# A nanobody against the transcriptional repressor SdpR

A histidine near the end of a helix marks this site on SdpR, a bacterial transcriptional repressor. Its ring can both hydrogen-bond and pack against other side chains, and acidic and hydrophobic residues lie nearby. Every structure here is a prediction, and every reported effect rests on a computed interface score, with no measurement behind it.

Target sequence: MPFGDTFKALSDPTRREILSLLRQGSMTAGQIVEHFDTTGATISHHLNILRQAGLIEDRKSGKYIYYELNTTVFQEVLSWLQTLMEEQHHEKDQ

Starting nanobody: QVQLQESGGGLVQAGGSLRLSCAASGTISSTAAMGWYRQAPGKEREFVATISSDGITLYADSVKGRFTISRDNAKNTVYLQMNSLKPEDTAVYYCAVKQRVRGSEDEYETYWGQGTQVTVSS

Co-folded model of the target and the binder:
């Protein structure tokens, strides 16, 4: 079952919003929490789901953990979706 | 203790524009995110937009492309430029600041303004 964990992670609107934030730059959990009307524990739970799905990575810098997008997984999903579309003129060099 | 003062609401025809402002004072963290929420009569408060001190933004899907959030860090003021307004945007708009409780790693508190009415008529 390709990308099952990825699609589960993307199904939640809060997780998609977290990804929208991280597209703009890396952030600590605390910086992320400030954008949402929910608890830090709830955001930490979402971050764990996204990390387990491979959609984000964590990086320690000093005493803080920063989160950032893992664009490789997104590229793999896009590539798979393109193979489902049988369009000869849209193939690109690899 | 944080105090928030909204301004700029009013009555506007559909397709028009308004600019909301919210000045924050008191013990606000210079790095806190600031944002806007709205509540129509009989409905739950809903998220509109937030912006971090370094300019990272988040928008509700219903306002993307029409609303722009910005801030002036020197004045601790957040703005919401609302273009292409629709009757569905009619609501009381609330300014909000969420910041970490001093001395805690995972406790947060949210401060709310009194709200400013935006009414969009056809």
């Amino acid at each position: 079952m390709p990308f099952g964990d990825t699609f589960k992670a993307l199904s939640d609107p809060t997780r998609r919003e977290i990804l929208s934030l991280l597209r703009q730059g890396s952030m600590t959990a605390g910086q992320i929490v400030e954008h949402f009307d929910t608890t830090g524990a709830t955001i930490s739970h979402h971050l764990n789901i996204l990390r387990q799905a491979g959609l984000i990575e964590d990086r320690k810098s000093g005493k803080y953990i920063y989160y950032e997008l893992n664009t490789t997984v997104f590229q793999e999903v896009l590539s798979w979706l393109q193979t489902l579309m049988e369009e000869q003129h849209h193939e690109k060099d690899q | 203790q944080v105090q928030l003062q909204e301004s700029g609401g009013g009555l506007v025809q559909a397709g028009g524009s308004l600019r909301l402002s919210c000045a924050a004072s008191g013990t606000i963290s210079s790095t806190a995110a600031m944002g806007w929420y709205r509540q129509a009569p009989g409905k739950e408060r809903e998220f509109v937009a937030t912006i971090s001190s370094d300019g990272i933004t988040l928008y509700a899907d219903s306002v993307k492309g029409r609303f722009t959030i910005s801030r002036d860090n020197a004045k601790n003021t957040v703005y919401l430029q609302m273009n292409s307004l629709k009757p569905e945007d009619t609501a009381v708009y609330y300014c909000a600041v969420k910041q970490r409780v001093r001395g805690s790693e995972d406790e947060y508190e949210t401060y709310w303004g009194q709200g400013t009415q935006v009414t969009v008529s056809s």

Numbering runs sequentially along each chain rather than following an antibody scheme. All swaps are in the binder, and each variant is built on the running best and compared with it.

At the start, binder T50 in CDR2 hydrogen-bonds to the histidine, target H35. Also in CDR2, I56 rests on target L21, Q24 and M27, and L58 on target E17, L21 and F36. From CDR3, K98 lies along target V33 and E34 and hydrogen-bonds to the backbone of target F36 and T38.

## 1. S52Y + I56Q + T57S + L58Y

S52Y + I56Q + T57S + L58Y scores far below the starting design. The variant has no reliable placement, so its contacts cannot be read. These CDR2 swaps make position 56 polar and position 58 bulkier, plausibly disturbing the hydrophobic fit around target L21, but no single swap can be blamed.

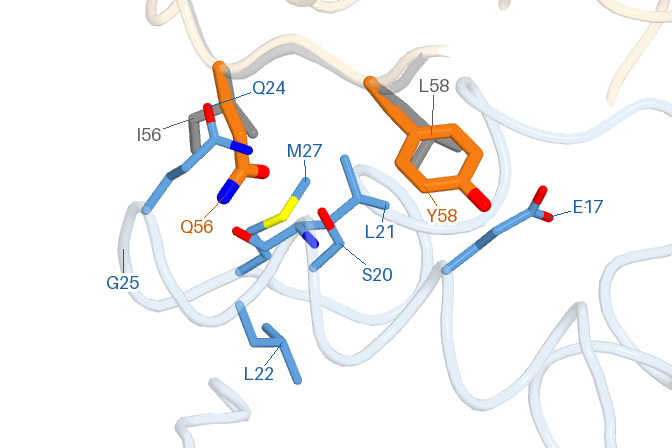
L58Y and I56Q laid onto the earlier pose near target E17, L21, Q24 and M27, with old side chains gray, new ones orange and target residues blue. Only one of the repeated predictions is pictured each time, with dashes for its possible hydrogen bonds; the discussion ignores those that don't recur across predictions.

## 2. T31Y + I56Y + L58R + D106Q

With T31Y + I56Y + L58R + D106Q, the modelled interface deteriorates sharply. No dependable pose emerges. Binder T31 (CDR1) and D106 (CDR3) only graze the target beforehand, so suspicion falls on the large ring at 56 and the charge at 58, both facing target L21.

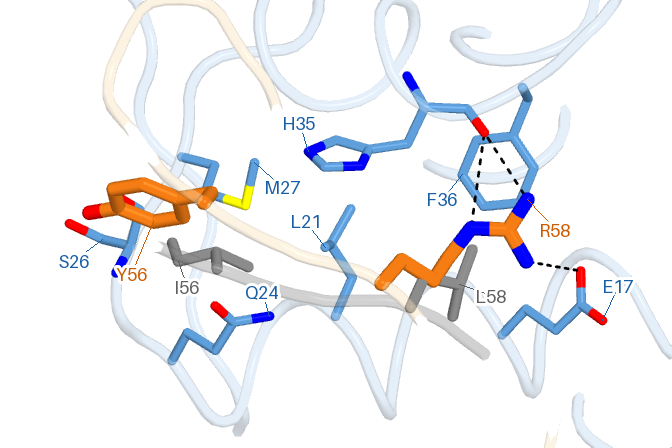
L58R and I56Y beside target E17, L21, Q24, M27 and F36.

## 3. T50F + R100S

T50F + R100S is strongly disfavored by the calculation. The docking becomes uncertain. Phenylalanine cannot make threonine's hydrogen bond to target H35 and may crowd the ring, while serine removes a CDR3 positive charge near target E34. Either could matter.

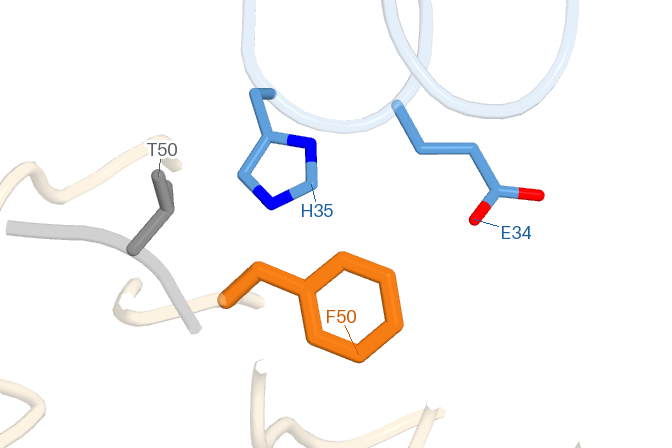
T50F next to target E34 and H35.

## 4. T57Q + K98Y

By the score, T57Q + K98Y is far inferior. The complex is too uncertain to inspect. Binder T57 bonds to target Q24 through its backbone, which glutamine could also do. The likelier cost is at 98, where a rigid tyrosine replaces a flexible amine suited to the target's backbone carbonyls.

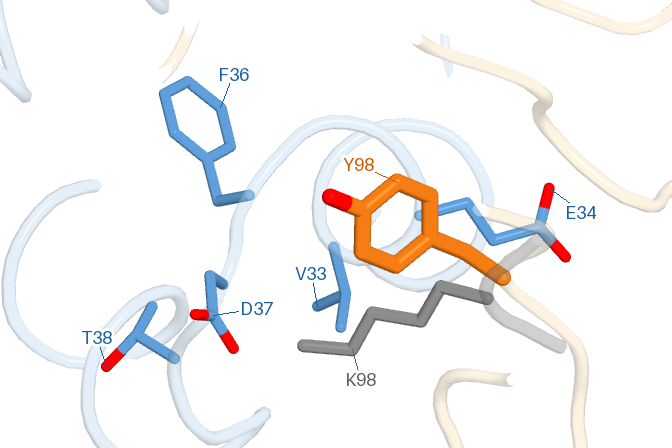
K98Y laid onto the earlier pose near target V33, E34, F36 and T38.

## 5. I56V

I56V scores below the running best. Valine is one carbon shorter than isoleucine and may cover target L21, Q24 and M27 less fully in this design. With no trustworthy pose, that remains a guess.

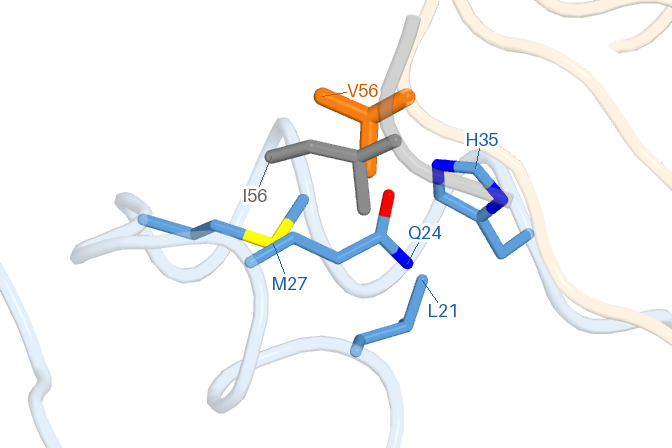
I56V facing target L21, Q24, M27 and H35.

## 6. A33P + T50S + I56L + Y108Q

The calculation heavily disfavors A33P + T50S + I56L + Y108Q. Its placement is unresolved. Proline lacks the backbone NH that binder A33 may use to bond to target E34, and glutamine removes the CDR3 ring lying on target V33. The milder swaps at 50 and 56 cannot be judged separately.

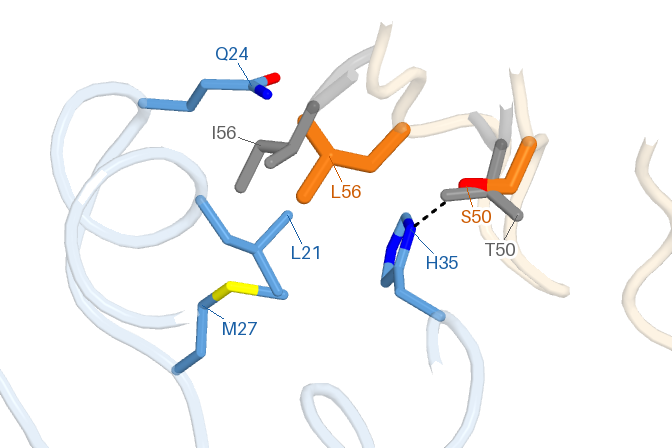
I56L and T50S near target L21, Q24, M27 and H35.

## 7. A33T

A33T scores above the running best. In CDR1, alanine packs on target E34 and bonds to it through the backbone. Threonine hydrogen-bonds with its side chain and extends the packing to target H35, so a small branched residue with a hydroxyl seems to suit this spot. The variant becomes the running best.

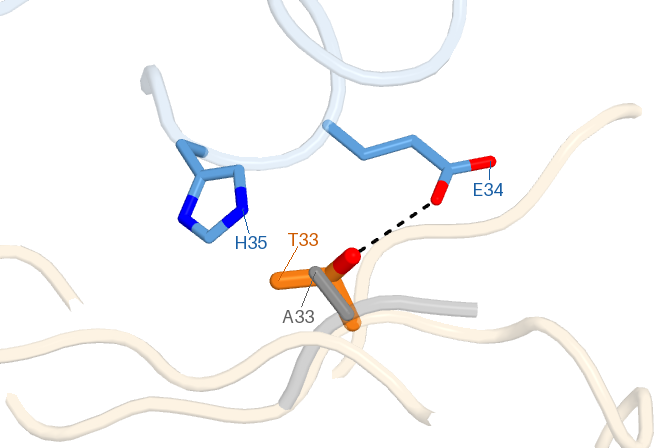
A33T beside target E34 and H35.

## 8. T33K + I56L + L58S + K98R

T33K + I56L + L58S + K98R makes the modelled interface deteriorate severely. The prediction settles on no pose. Lysine may be too long for the space beside target E34, despite its complementary charge, and serine offers target L21 and F36 little hydrophobic surface. The individual effects stay hidden.

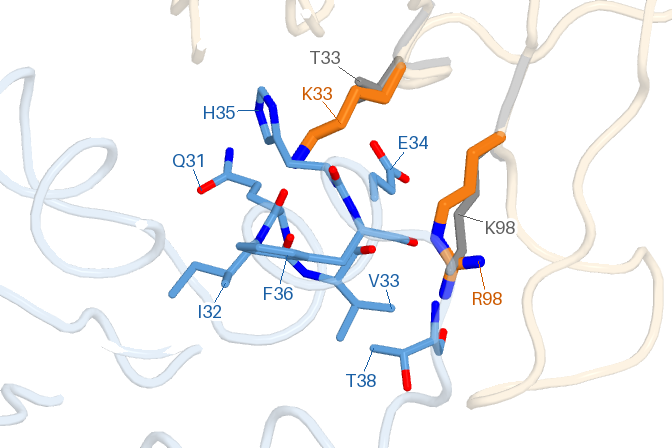
K98R and T33K laid onto the earlier pose near target V33, E34, H35 and F36.

## 9. T33V + S52A + I56V + E109R

T33V + S52A + I56V + E109R scores well below the running best. There is no firm model of its contacts. Valine keeps threonine's shape at 33 but loses the hydroxyl that bonds to target E34. Binder S52 only brushes target H35, and binder E109 has no steady contact, though reversing its charge could act indirectly.

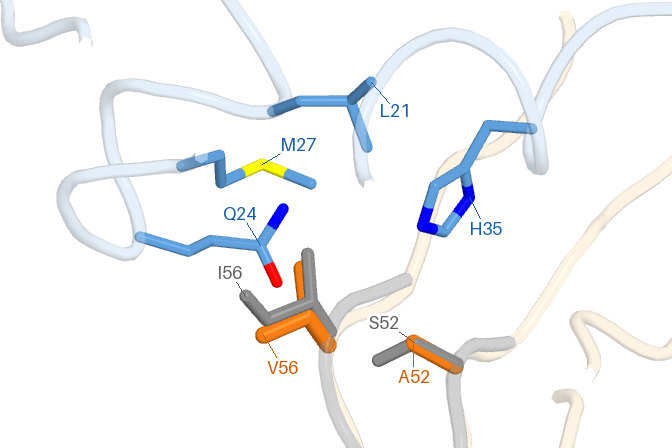
I56V and S52A laid onto the earlier pose near target L21, M27 and H35.

## 10. T31S + I51M + L58I + Q99K

T31S + I51M + L58I + Q99K is markedly inferior by the score. Its binding mode is unclear. Of these binder residues, only L58 has substantial contact, and isoleucine's earlier branch may fit target L21 and F36 poorly. The contacts do not really explain so large a drop.

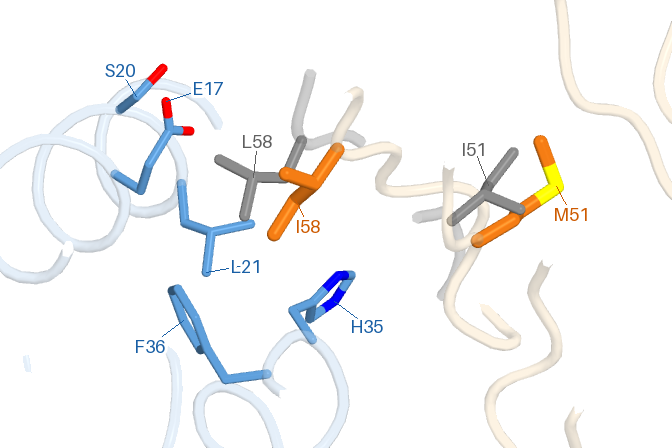
L58I and I51M near target E17, L21, H35 and F36.

## 11. T33V + T50S + I51M + G55S

For T33V + T50S + I51M + G55S, the score falls far below that of the running best. No convincing pose is found. Both binder threonines that touch target H35 change, one losing its hydroxyl and the other its methyl. Replacing glycine might also restrict the CDR2 turn.

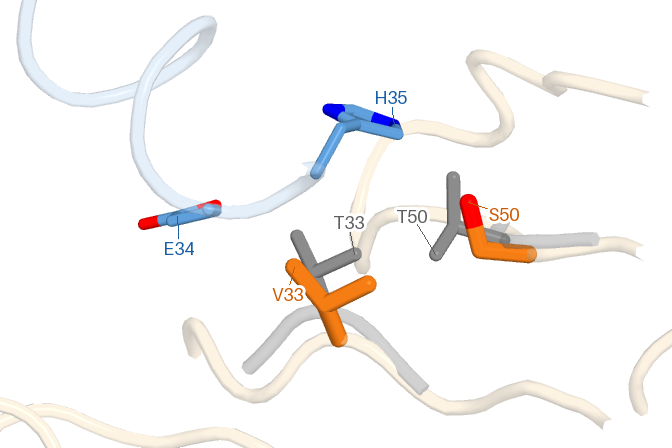
T33V and T50S beside target E34 and H35.

## 12. T50N + I56V

T50N + I56V is disfavored by a wide margin. Asparagine keeps the hydrogen bond to target H35 and adds one to its backbone, and binder R100 gains a salt bridge with target E34. However, valine touches target M27 and H35 while giving up L21 and Q24, and binder T33 leaves target H35. The lost packing may outweigh the polar gains.

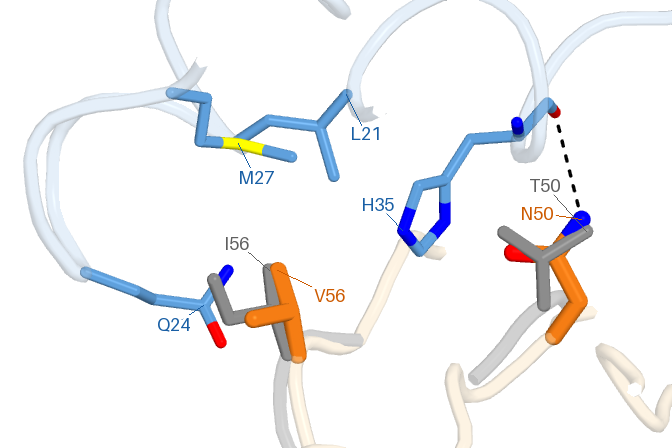
I56V and T50N near target L21, Q24, M27 and H35.

## 13. S52D + K98R

The modelled interface improves with S52D + K98R. Where serine hardly meets target H35, aspartate packs and hydrogen-bonds, a natural pairing with histidine. Arginine keeps lysine's bonds to the backbone of target V33, F36 and T38 and adds a salt bridge to target D37. Binder D54 and T110 also gain hydrogen bonds, to target Q31 and D37 respectively. Credit cannot be divided, and both swaps enter the running best.

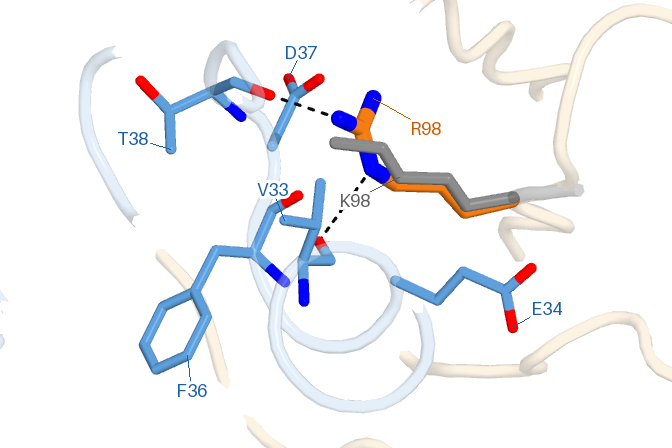
K98R alongside target V33, E34, F36, D37 and T38.

## 14. T50N + D54R + R98K + Y108F

T50N + D54R + R98K + Y108F is superior by the score. Binder N50 bonds to both the ring and the backbone of target H35, and the retained I56 now packs on that histidine too. Binder R54 trades a hydrogen bond to target Q31 for packing. Binder F108 stays on target V33 and E34, suggesting that the hydroxyl is dispensable.

Restoring lysine gives up the salt bridge to target D37 and the bond to target T38, though framework Y37 now bonds to target D37. Binder T33 loses its contacts, and binder D52 sits close to the like charge of target E34. With such mixed changes, no one swap explains the gain. All four carry into the running best.

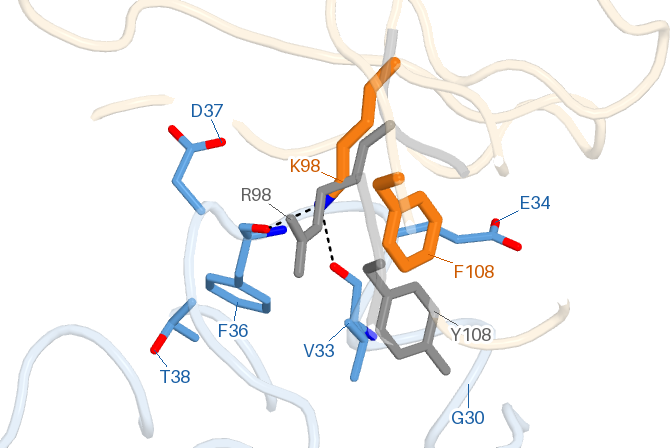
R98K and Y108F near target V33, E34, F36 and D37.

## 15. L58Y

L58Y scores far below the running best. Tyrosine keeps leucine's partners and adds target H35, and binder T33 regains its bond to target E34. Yet binder I56 loses target L21, binder R100 loses its bond to target G30 and its packing on E34, and binder D61 approaches the like-charged target E17. The larger ring appears to shift the whole interface.

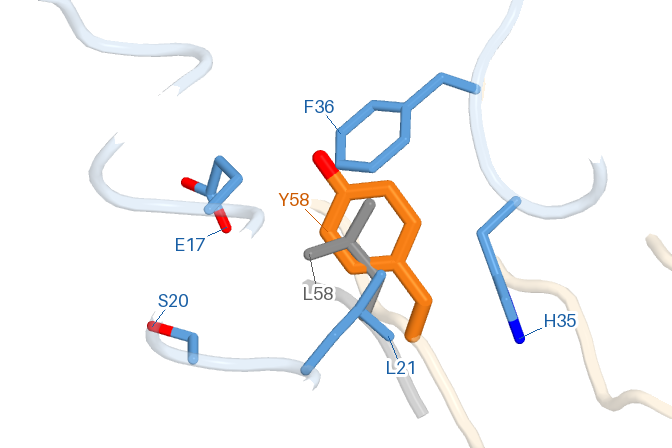
L58Y against target E17, L21, H35 and F36.

## 16. S29A + I56V

S29A + I56V scores about level with the running best, which stays in place. Position 29 in CDR1 has no steady contact either way, and valine keeps all of isoleucine's partners: target L21, Q24, M27 and H35. Compared with variants 5 and 12, this suggests that the cost of valine depends on the surrounding interface.

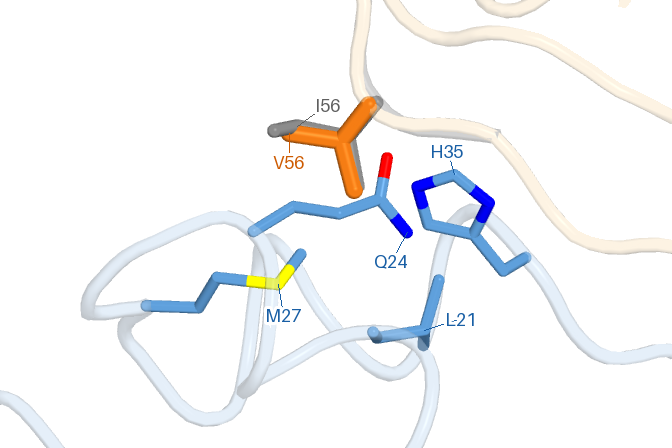
I56V facing target L21, Q24, M27 and H35.

## What the predictions favor

Variant 14 is the overall best, scoring far above the start with a confidently predicted interface. Its net changes are A33T + T50N + S52D + D54R + Y108F.

Final nanobody: QVQLQESGGGLVQAGGSLRLSCAASGTISSTATMGWYRQAPGKEREFVANIDSRGITLYADSVKGRFTISRDNAKNTVYLQMNSLKPEDTAVYYCAVKQRVRGSEDEFETYWGQGTQVTVSS

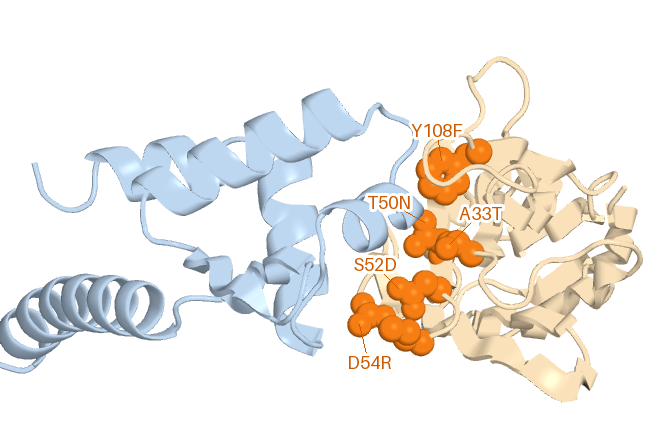
The final complex, with the target pale blue, the binder pale orange and side chains that differ from the start as orange spheres.

Around target H35, the predictions favor compact hydrogen-bonding side chains, here binder N50 and D52, although neither is tested alone. Threonine at binder 33 helps on its own, but its contacts later disappear.

The patch formed by target L21, M27 and F36 is best served by aliphatic residues: isoleucine at binder 56, with valine tolerated only in the final setting, and leucine at 58. Binder T57 hydrogen-bonds to target Q24 alongside them.

From target V33 to D37, the models favor long basic side chains and a ring. That means lysine or arginine at binder 98 to reach the target backbone, R100 paired with target E34, and an aromatic at 108 over target V33.

The clearest thing to avoid is tyrosine at 58. Bulky residues at 33, 50 or 56, polar replacements at 56 or 58, and an aromatic at 98 are also suspect, though they appear only in combined swaps.